Target, a type II toxin-antitoxin system RelE/ParE family toxin from *Capnocytophaga*: MDTLKIVWLPQARIQFHEIITYWAEELESVSYVQKIREDVQRVLEILKFSPRIGRTVEDTNEEVRRVTILRNYSIFYKWVEDYHEIQIIAFWDNRNDPNKLDLSY
Starting binder, a nanobody: EVQLQESGGGLVQAGGSLRLSCAASGSYFSGKTVGWYRQAPGKQREVVAVIRVDGRAFYVDSVKGRFTISRDNAKNTVYLQMNSLKPEDTAVYYCNVLSWLPGEEGEWGKGTLVTVSS

A model of the two together, with the target as the first chain:
């Protein structure tokens, strides 16, 4: 059974890296980095079988979905059926200014 | 193509020590924070220690005071000194950059098996 591929788009790659580095280096909590990575991995495995589990995001023509990680972070993604892909558009700190969130990818 | 080569694992009794090494091809670690990860059977690969380019290191709570990560930037190599080993440290150990993305197929080495007997 072929599972969907996970593809992190450029913005999401940068956002994930910045969040992980901030926790590991500035806040000195590699333990919390591990918690973030574990929950992210768990959610991604679910999305490979159930891509519609995320809530649709308004004003994206129902193409973008959102799943919350550890209450403080969100994965924004698209399910691109033609490519058998889950495209991660953003990895977002929910405490940030929502006007800076760019989902136009 | 990145090549990552872990070594130094083996069988050791609880309370013992091992020193792991990991070499990366080319300049893969240059300018990047590098981590050691481990994966026990049936579990997800988990980060246990990370080290910045300047040598400052950070650890998960379960290994603090027992494990020491270090790096040699000229050799593009990282090390993990593991002391006071416990059976729960039994796993295959891997190295990679911290920025590795969950869910993507990435370049990983074969790892090095550490078995700690009670």

Toxins of this family are normally held in check by a partner antitoxin. The sequence shown may be one domain of the protein, and both chains are numbered sequentially as written. Every structure and every outcome here is computed: a structure prediction model judges how binding changes, and nothing has been measured in the lab.

The modelled site on the target is mostly helical, with a strand at one edge. In the starting design, CDR3 covers a greasy patch. The binder's Leu101 lies against the target's Trp8, Arg13 and Phe16, while its Pro102 rests on Phe16, Arg37 and Val40. Nearby, the binder's Glu104 forms a salt bridge with the target's Arg13. CDR2 faces an acidic stretch, where the binder's Arg52 pairs with the target's Glu25 and its Arg56 with Glu28, and Phe58 sits among Ala24, Glu25 and Glu28. In CDR1, the binder's Thr33 hydrogen-bonds to the target's Glu25. Framework residues, chiefly Val47, extend the contact to the target's Val30 and Gln34.

This starting design is the first parent. Each new design edits the current parent and replaces it only if predicted to bind better.

## Design 1: Tyr59 and Leu101

The edits are p.Tyr59Leu + p.Leu101Asp. In the parent, Tyr59 only grazes the target's Val30 and Ser31, while Leu101 packs against Trp8, Arg13 and Phe16. Against the parent, the pair is predicted to leave a poorer binder, so the parent stays. The model settles on no position for either new side chain. Asp101 probably hurts by putting a charge where a greasy side chain lay against two aromatic rings.

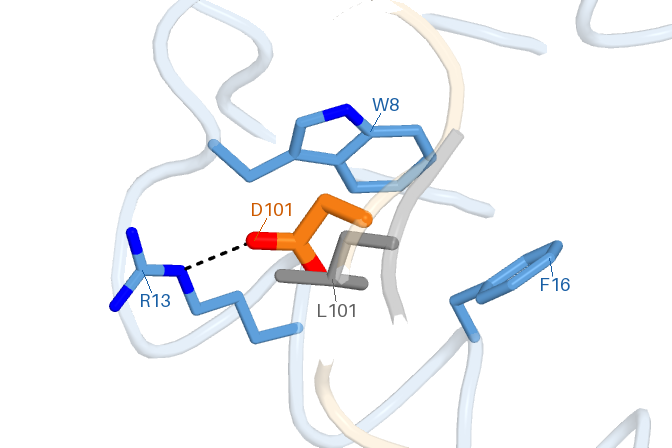
Close-up of p.Leu101Asp, with the old side chain gray, the new one orange, and the target's Trp8, Arg13 and Phe16 blue. Here and below, any dashes link polar atoms that lie close in one sampled model; some don't hold up in repeat predictions, and the text doesn't count them.

## Design 2: Arg56 and Leu101

Here the edits are p.Arg56Lys + p.Leu101Trp. Arg56 holds a salt bridge to the target's Glu28, and Leu101 makes the packing just described. Once both are introduced, the predicted interaction weakens, and the parent is kept. Neither new residue is placed reliably. Lysine keeps the positive charge, so the bulk of Trp101 is the likelier problem, though the pair is not separated.

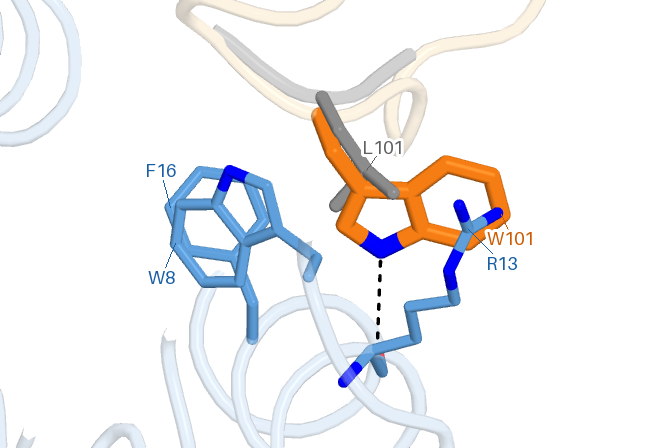
Close-up of p.Leu101Trp with the target's Trp8, Arg13 and Phe16.

## Design 3: Phe58 and Pro102

The edits p.Phe58Asn + p.Pro102Arg alter two packing residues. Phe58 lies on the target's Ala24, Glu25 and Glu28; Pro102 packs on Phe16, Arg37 and Val40, and its backbone hydrogen-bonds to Trp8. The flag is a large predicted loss of affinity, and the parent stands. No dependable contacts can be read for either replacement. Both edits swap a nonpolar side chain for a polar one, and Arg102 also brings positive charge near the target's Arg37.

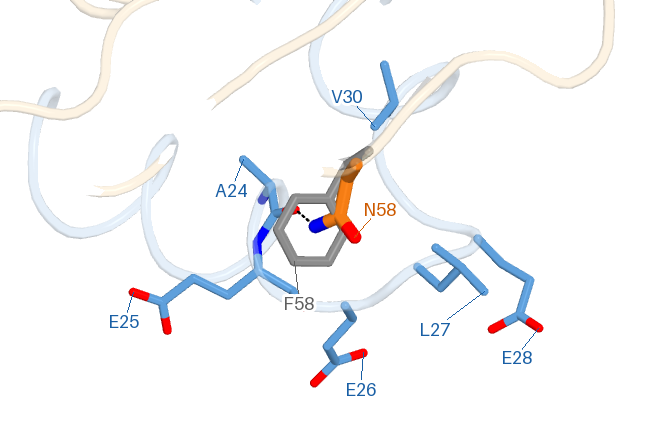
Close-up of p.Phe58Asn with the target's Ala24, Glu25, Glu26, Leu27, Glu28 and Val30.

## Design 4: Pro102

A single edit, p.Pro102Ile, tests the same proline, with its packing on Phe16, Arg37 and Val40 and its backbone bond to Trp8. The affinity annotation is a predicted decline from the parent, which is retained. Ile102 has no trustworthy placement. Because isoleucine is also greasy, hydrophobicity alone seems not to be enough; proline's compact, rigid shape may matter.

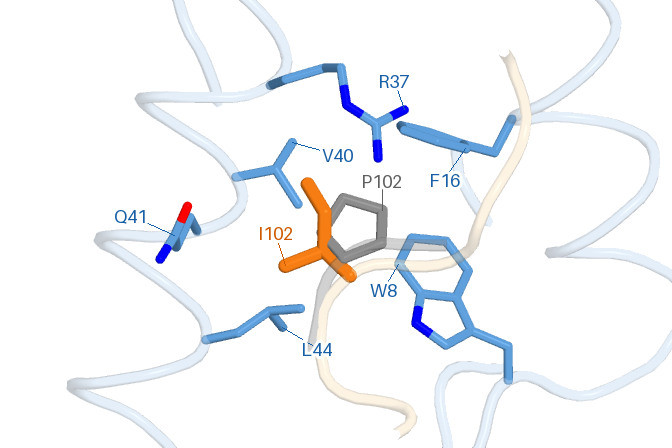
Close-up of p.Pro102Ile with the target's Trp8, Phe16, Arg37, Val40, Gln41 and Leu44.

## Design 5: Pro102

The edit is p.Pro102Glu, at the position with those same contacts. Against the parent, it is predicted to give a poorer binder, and the parent carries on. Glu102 is not confidently positioned either. An acid could in principle suit the target's Arg37, but here it also replaces a rigid, nonpolar residue beside Phe16 and Val40, which probably costs more.

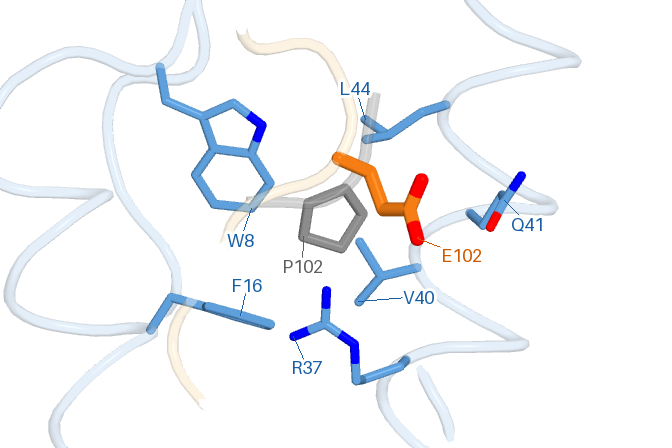
Close-up of p.Pro102Glu with the target's Trp8, Phe16, Arg37, Val40, Gln41 and Leu44.

## Design 6: Ser99 and Leu101

The edits are p.Ser99Arg + p.Leu101Lys. Ser99 packs on the target's His17, and Leu101 on Trp8, Arg13 and Phe16. With both introduced, the predicted interaction weakens greatly, leaving the parent in place. The model offers no clear contacts for Arg99 or Lys101. Two positive charges arriving near the target's Arg13 would be expected to repel it.

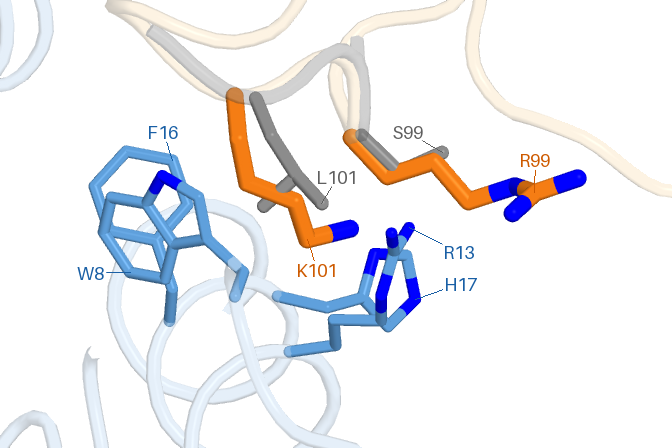
Close-up of p.Ser99Arg + p.Leu101Lys with the target's Trp8, Arg13, Phe16 and His17.

## Design 7: Phe58 and Leu98

Now the edits are p.Phe58His + p.Leu98Met. Phe58 covers the target's Ala24, Glu25 and Glu28; Leu98 packs on Ile20, and its backbone hydrogen-bonds to Arg37. The flag is a predicted loss of affinity, so the parent is unchanged. Both new side chains lack a settled position. Leucine to methionine is a mild swap, which makes the smaller, more polar His58 the likelier cost, but the two were not tested apart.

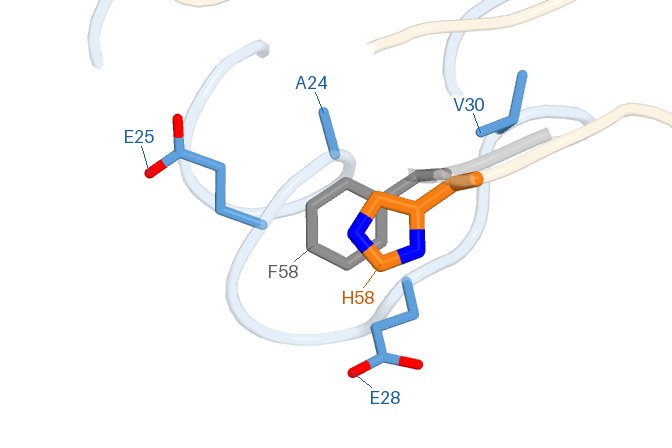
Close-up of p.Phe58His with the target's Ala24, Glu25, Glu28 and Val30.

## Design 8: Gly103 and Glu104

The edits are p.Gly103Leu + p.Glu104Leu. Gly103 gives a backbone hydrogen bond to the target's Gln41. Glu104 packs on Trp8, bonds to its backbone and forms a salt bridge with Arg13. The affinity annotation is a predicted decline, and the parent persists. Neither leucine is placed with confidence. Leucine cannot form Glu104's salt bridge, which is a plausible part of the loss.

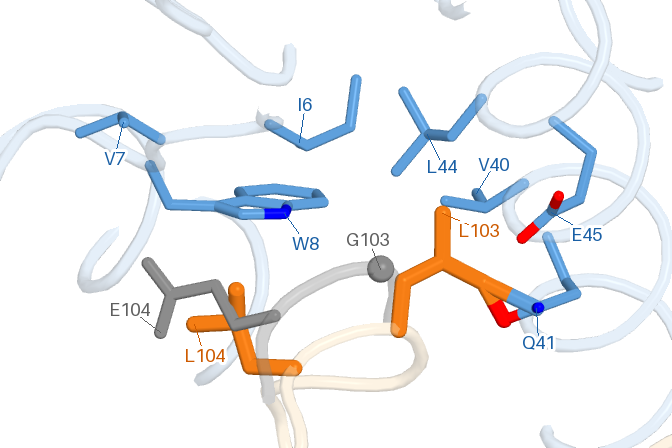
Close-up of p.Gly103Leu + p.Glu104Leu with the target's Ile6, Val7, Trp8, Val40, Gln41, Leu44 and Glu45.

## Design 9: Leu101

The lone edit p.Leu101Phe puts an aromatic ring where leucine meets the target's Trp8, Arg13 and Phe16. Against the parent, it is predicted to make a poorer binder, and the parent remains. Phe101 has no firm position in the model. The ring is greasy enough for the patch, so its larger size may be what fits badly in this setting.

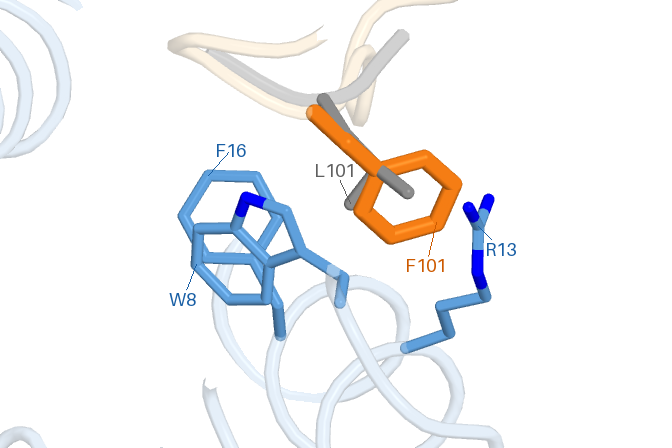
Close-up of p.Leu101Phe with the target's Trp8, Arg13 and Phe16.

## Design 10: Thr33

The edit p.Thr33Ile moves to CDR1, where the threonine hydrogen-bonds to the target's Glu25. Once it is introduced, the predicted interaction strengthens, and this design becomes the new parent. Ile33 loses the hydrogen bond but packs on Thr21 and Glu25, and its larger nonpolar surface may account for the gain. Elsewhere, Gln44's packing on Gln41 and Asp61's backbone bond to Ser31 disappear, as does the close approach of like charges between the binder's Glu46 and the target's Glu38.

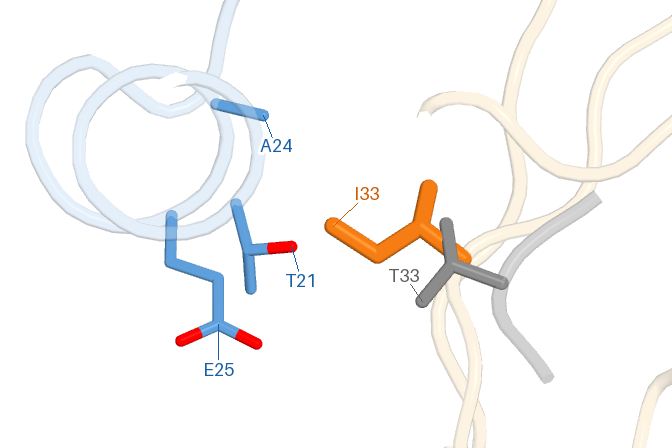
Close-up of p.Thr33Ile with the target's Thr21, Ala24 and Glu25.

## Design 11: Leu101

On the Ile33 parent, the edit is p.Leu101Tyr. The leucine still packs on the target's Trp8, Arg13 and Phe16. The flag is a large predicted loss of affinity, and the Ile33 parent is kept. Tyr101 cannot be placed reliably. As with phenylalanine, a ring bulkier than leucine may not be accommodated here.

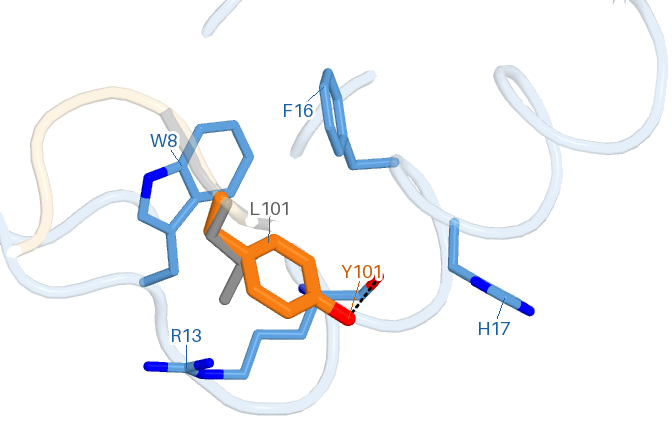
Close-up of p.Leu101Tyr with the target's Trp8, Arg13, Phe16 and His17.

## Design 12: Ser99

The edit is p.Ser99Glu. In this parent, Ser99 both packs on the target's His17 and hydrogen-bonds to it. The affinity annotation is a large predicted decline, so the parent does not change. Glu99 has no well-defined contacts. It is longer than serine and charged, and may not fit beside its present neighbors.

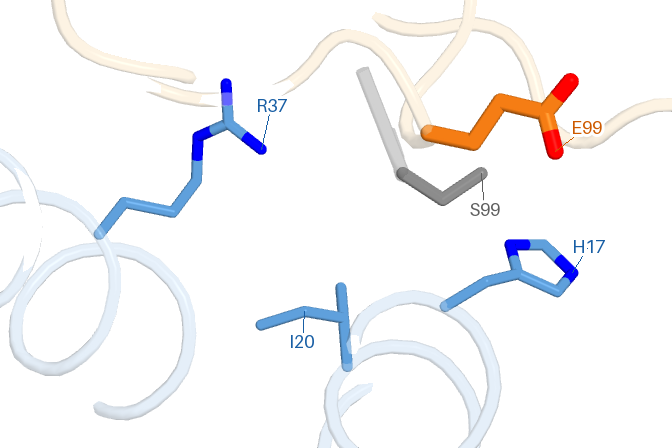
Close-up of p.Ser99Glu with the target's His17, Ile20 and Arg37.

## Design 13: Leu98 and Ser99

The edits are p.Leu98Glu + p.Ser99Glu. Leu98 packs on the target's Ile20 and Val33 and bonds to Arg37 through its backbone; Ser99 contacts His17 as before. Against the parent, the pair is predicted to make a better binder, and it becomes the new parent. Glu98 still packs on Ile20, and Glu99's backbone now bonds to Arg13. Arg56 gains a salt bridge to Glu25, while Glu104 loses its bond to Trp8's backbone. Added negative charge near the target's Arg13 and Arg37 may help. Since p.Ser99Glu alone fares far worse on the same parent, the gain depends on p.Leu98Glu, alone or in combination.

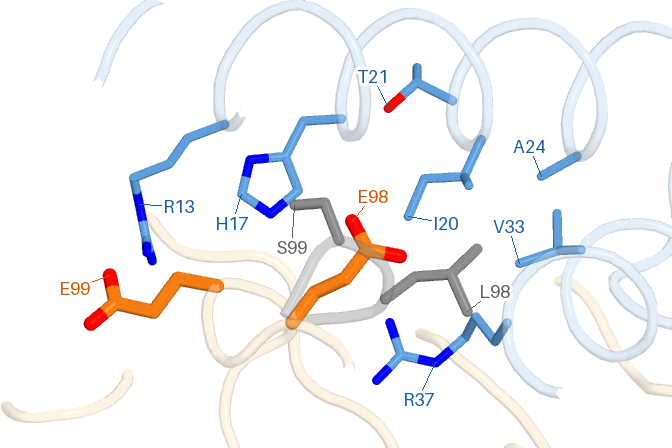
Close-up of p.Leu98Glu + p.Ser99Glu with the target's Arg13, His17, Ile20, Thr21, Ala24, Val33 and Arg37.

## Design 14: Leu101

The edit p.Leu101Tyr returns on the new parent, where Leu101 touches the target's His17 as well as Trp8, Arg13 and Phe16. Once introduced, it greatly weakens the predicted interaction, and the parent holds. Tyr101 again has no clear position. The ring's extra size remains a possible reason, even with the two glutamates nearby.

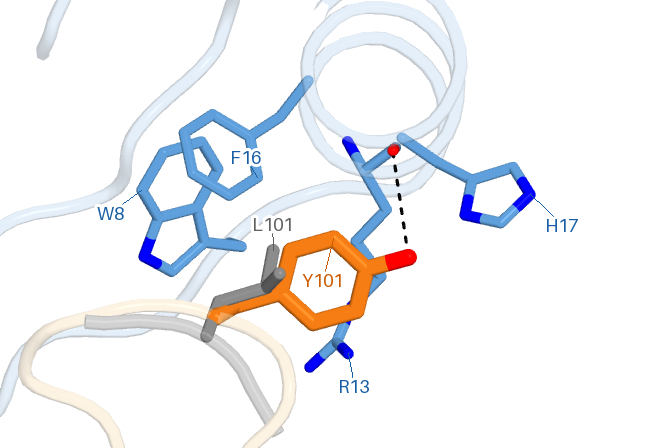
Close-up of p.Leu101Tyr with the target's Trp8, Arg13, Phe16 and His17.

## Design 15: Phe58 and Glu104

The edits are p.Phe58Leu + p.Glu104Trp. Phe58 packs on the target's Ala24, Glu25, Glu28 and Ser29; Glu104 packs on Trp8 and pairs with Arg13. The flag is a large predicted loss of affinity, and the parent stays. Leu58 keeps Ala24 and Glu28 and adds Val30, but Trp104 finds no lasting partner. Trp100 gains packing on Ile20, Val30 and Val33, yet Gln44, Glu46 and Glu98 lose theirs. The missing salt bridge to Arg13 is a likely contributor.

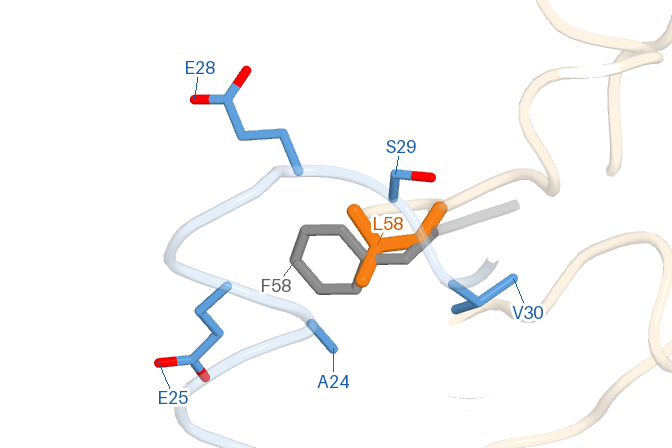
Close-up of p.Phe58Leu with the target's Ala24, Glu25, Glu28, Ser29 and Val30.

## Design 16: Arg52 and Gly103

The edits are p.Arg52Thr + p.Gly103Thr. Arg52 packs on the target's Glu25 and forms a salt bridge with it, while Gly103's backbone bonds to Gln41. The affinity annotation is a large predicted decline, and the parent is retained. Neither threonine has a dependable position. Threonine cannot replace arginine's positive charge opposite Glu25, which probably contributes.

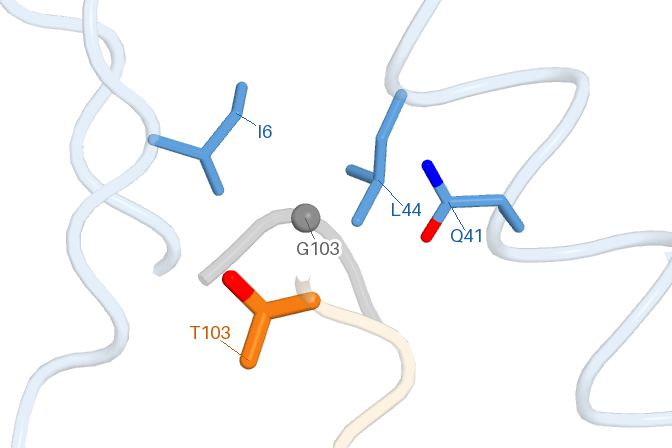
Close-up of p.Gly103Thr with the target's Ile6, Gln41 and Leu44.

## Design 17: Ile33 and Leu101

The edits are p.Ile33Thr + p.Leu101Tyr. Ile33, by now, has no stable contact with the target, while Leu101 packs on Trp8, Arg13, Phe16 and His17. Against the parent, the pair is predicted to give a better binder, and it becomes the running best. Thr33 also lacks a stable contact. Tyr101 packs on Trp8, Arg13 and Phe16, and its side chain hydrogen-bonds to Arg13's backbone, something leucine cannot do. Glu98 gains hydrogen bonds to His17 and Thr21, although Glu99's backbone bond to Arg13 is lost. On this same parent p.Leu101Tyr alone fails, so restoring Thr33 matters to the result, but the contacts do not show how.

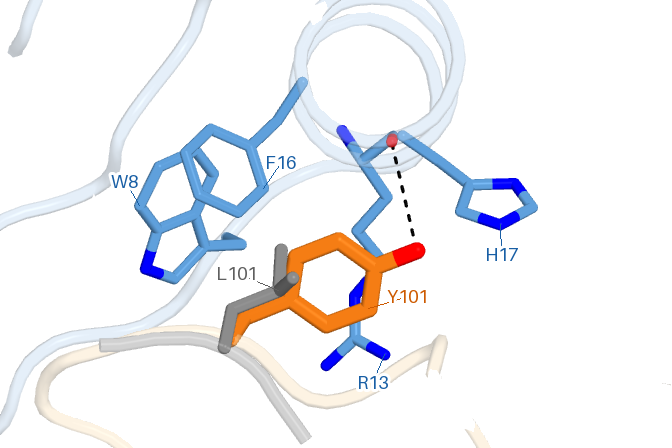
Close-up of p.Leu101Tyr with the target's Trp8, Arg13, Phe16 and His17.

## The final design

The best design is this last one, predicted to be far better than the start. It differs from the start by p.Leu98Glu + p.Ser99Glu + p.Leu101Tyr, with Thr33 back in place.

Final binder: EVQLQESGGGLVQAGGSLRLSCAASGSYFSGKTVGWYRQAPGKQREVVAVIRVDGRAFYVDSVKGRFTISRDNAKNTVYLQMNSLKPEDTAVYYCNVEEWYPGEEGEWGKGTLVTVSS

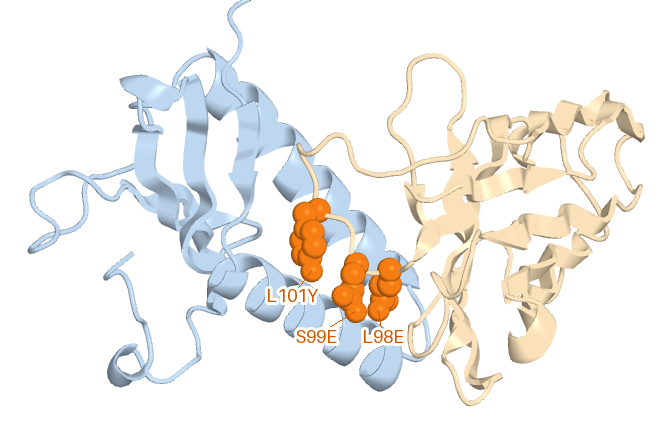
The whole final complex, with the target pale blue, the binder pale orange, and the side chains that differ from the start as orange spheres.

## What this target wants from a binder

The predictions favor a CDR3 that joins nonpolar packing to acidic side chains. Position 101 should cover the target's Trp8, Arg13 and Phe16. Leucine does this in the earlier parents, while tyrosine works only with Thr33 and both glutamates present. Asp, Lys, Trp and Phe all fare worse there, though only Phe was tested alone. Proline is the best choice tried at 102, since Ile, Glu and Arg all lose.

Glu104 suits the target's Arg13, and both designs that replace it fall, each with a second edit. Glu98 and Glu99 are favored together; Glu99 without Glu98 is not. Gly103 is best left alone, with the caveat that its replacements also came in pairs.

In CDR2, the target's Glu25 and Glu28 call for positive charge at 52 and 56, and a large aromatic at 58 looks preferable to Asn, His or Leu. Those edits were never tested singly, so that advice is tentative. Position 33 depends on context: isoleucine helps the starting design, yet threonine returns in the best one. The broader lesson is to retest a failed side chain when its neighbors change.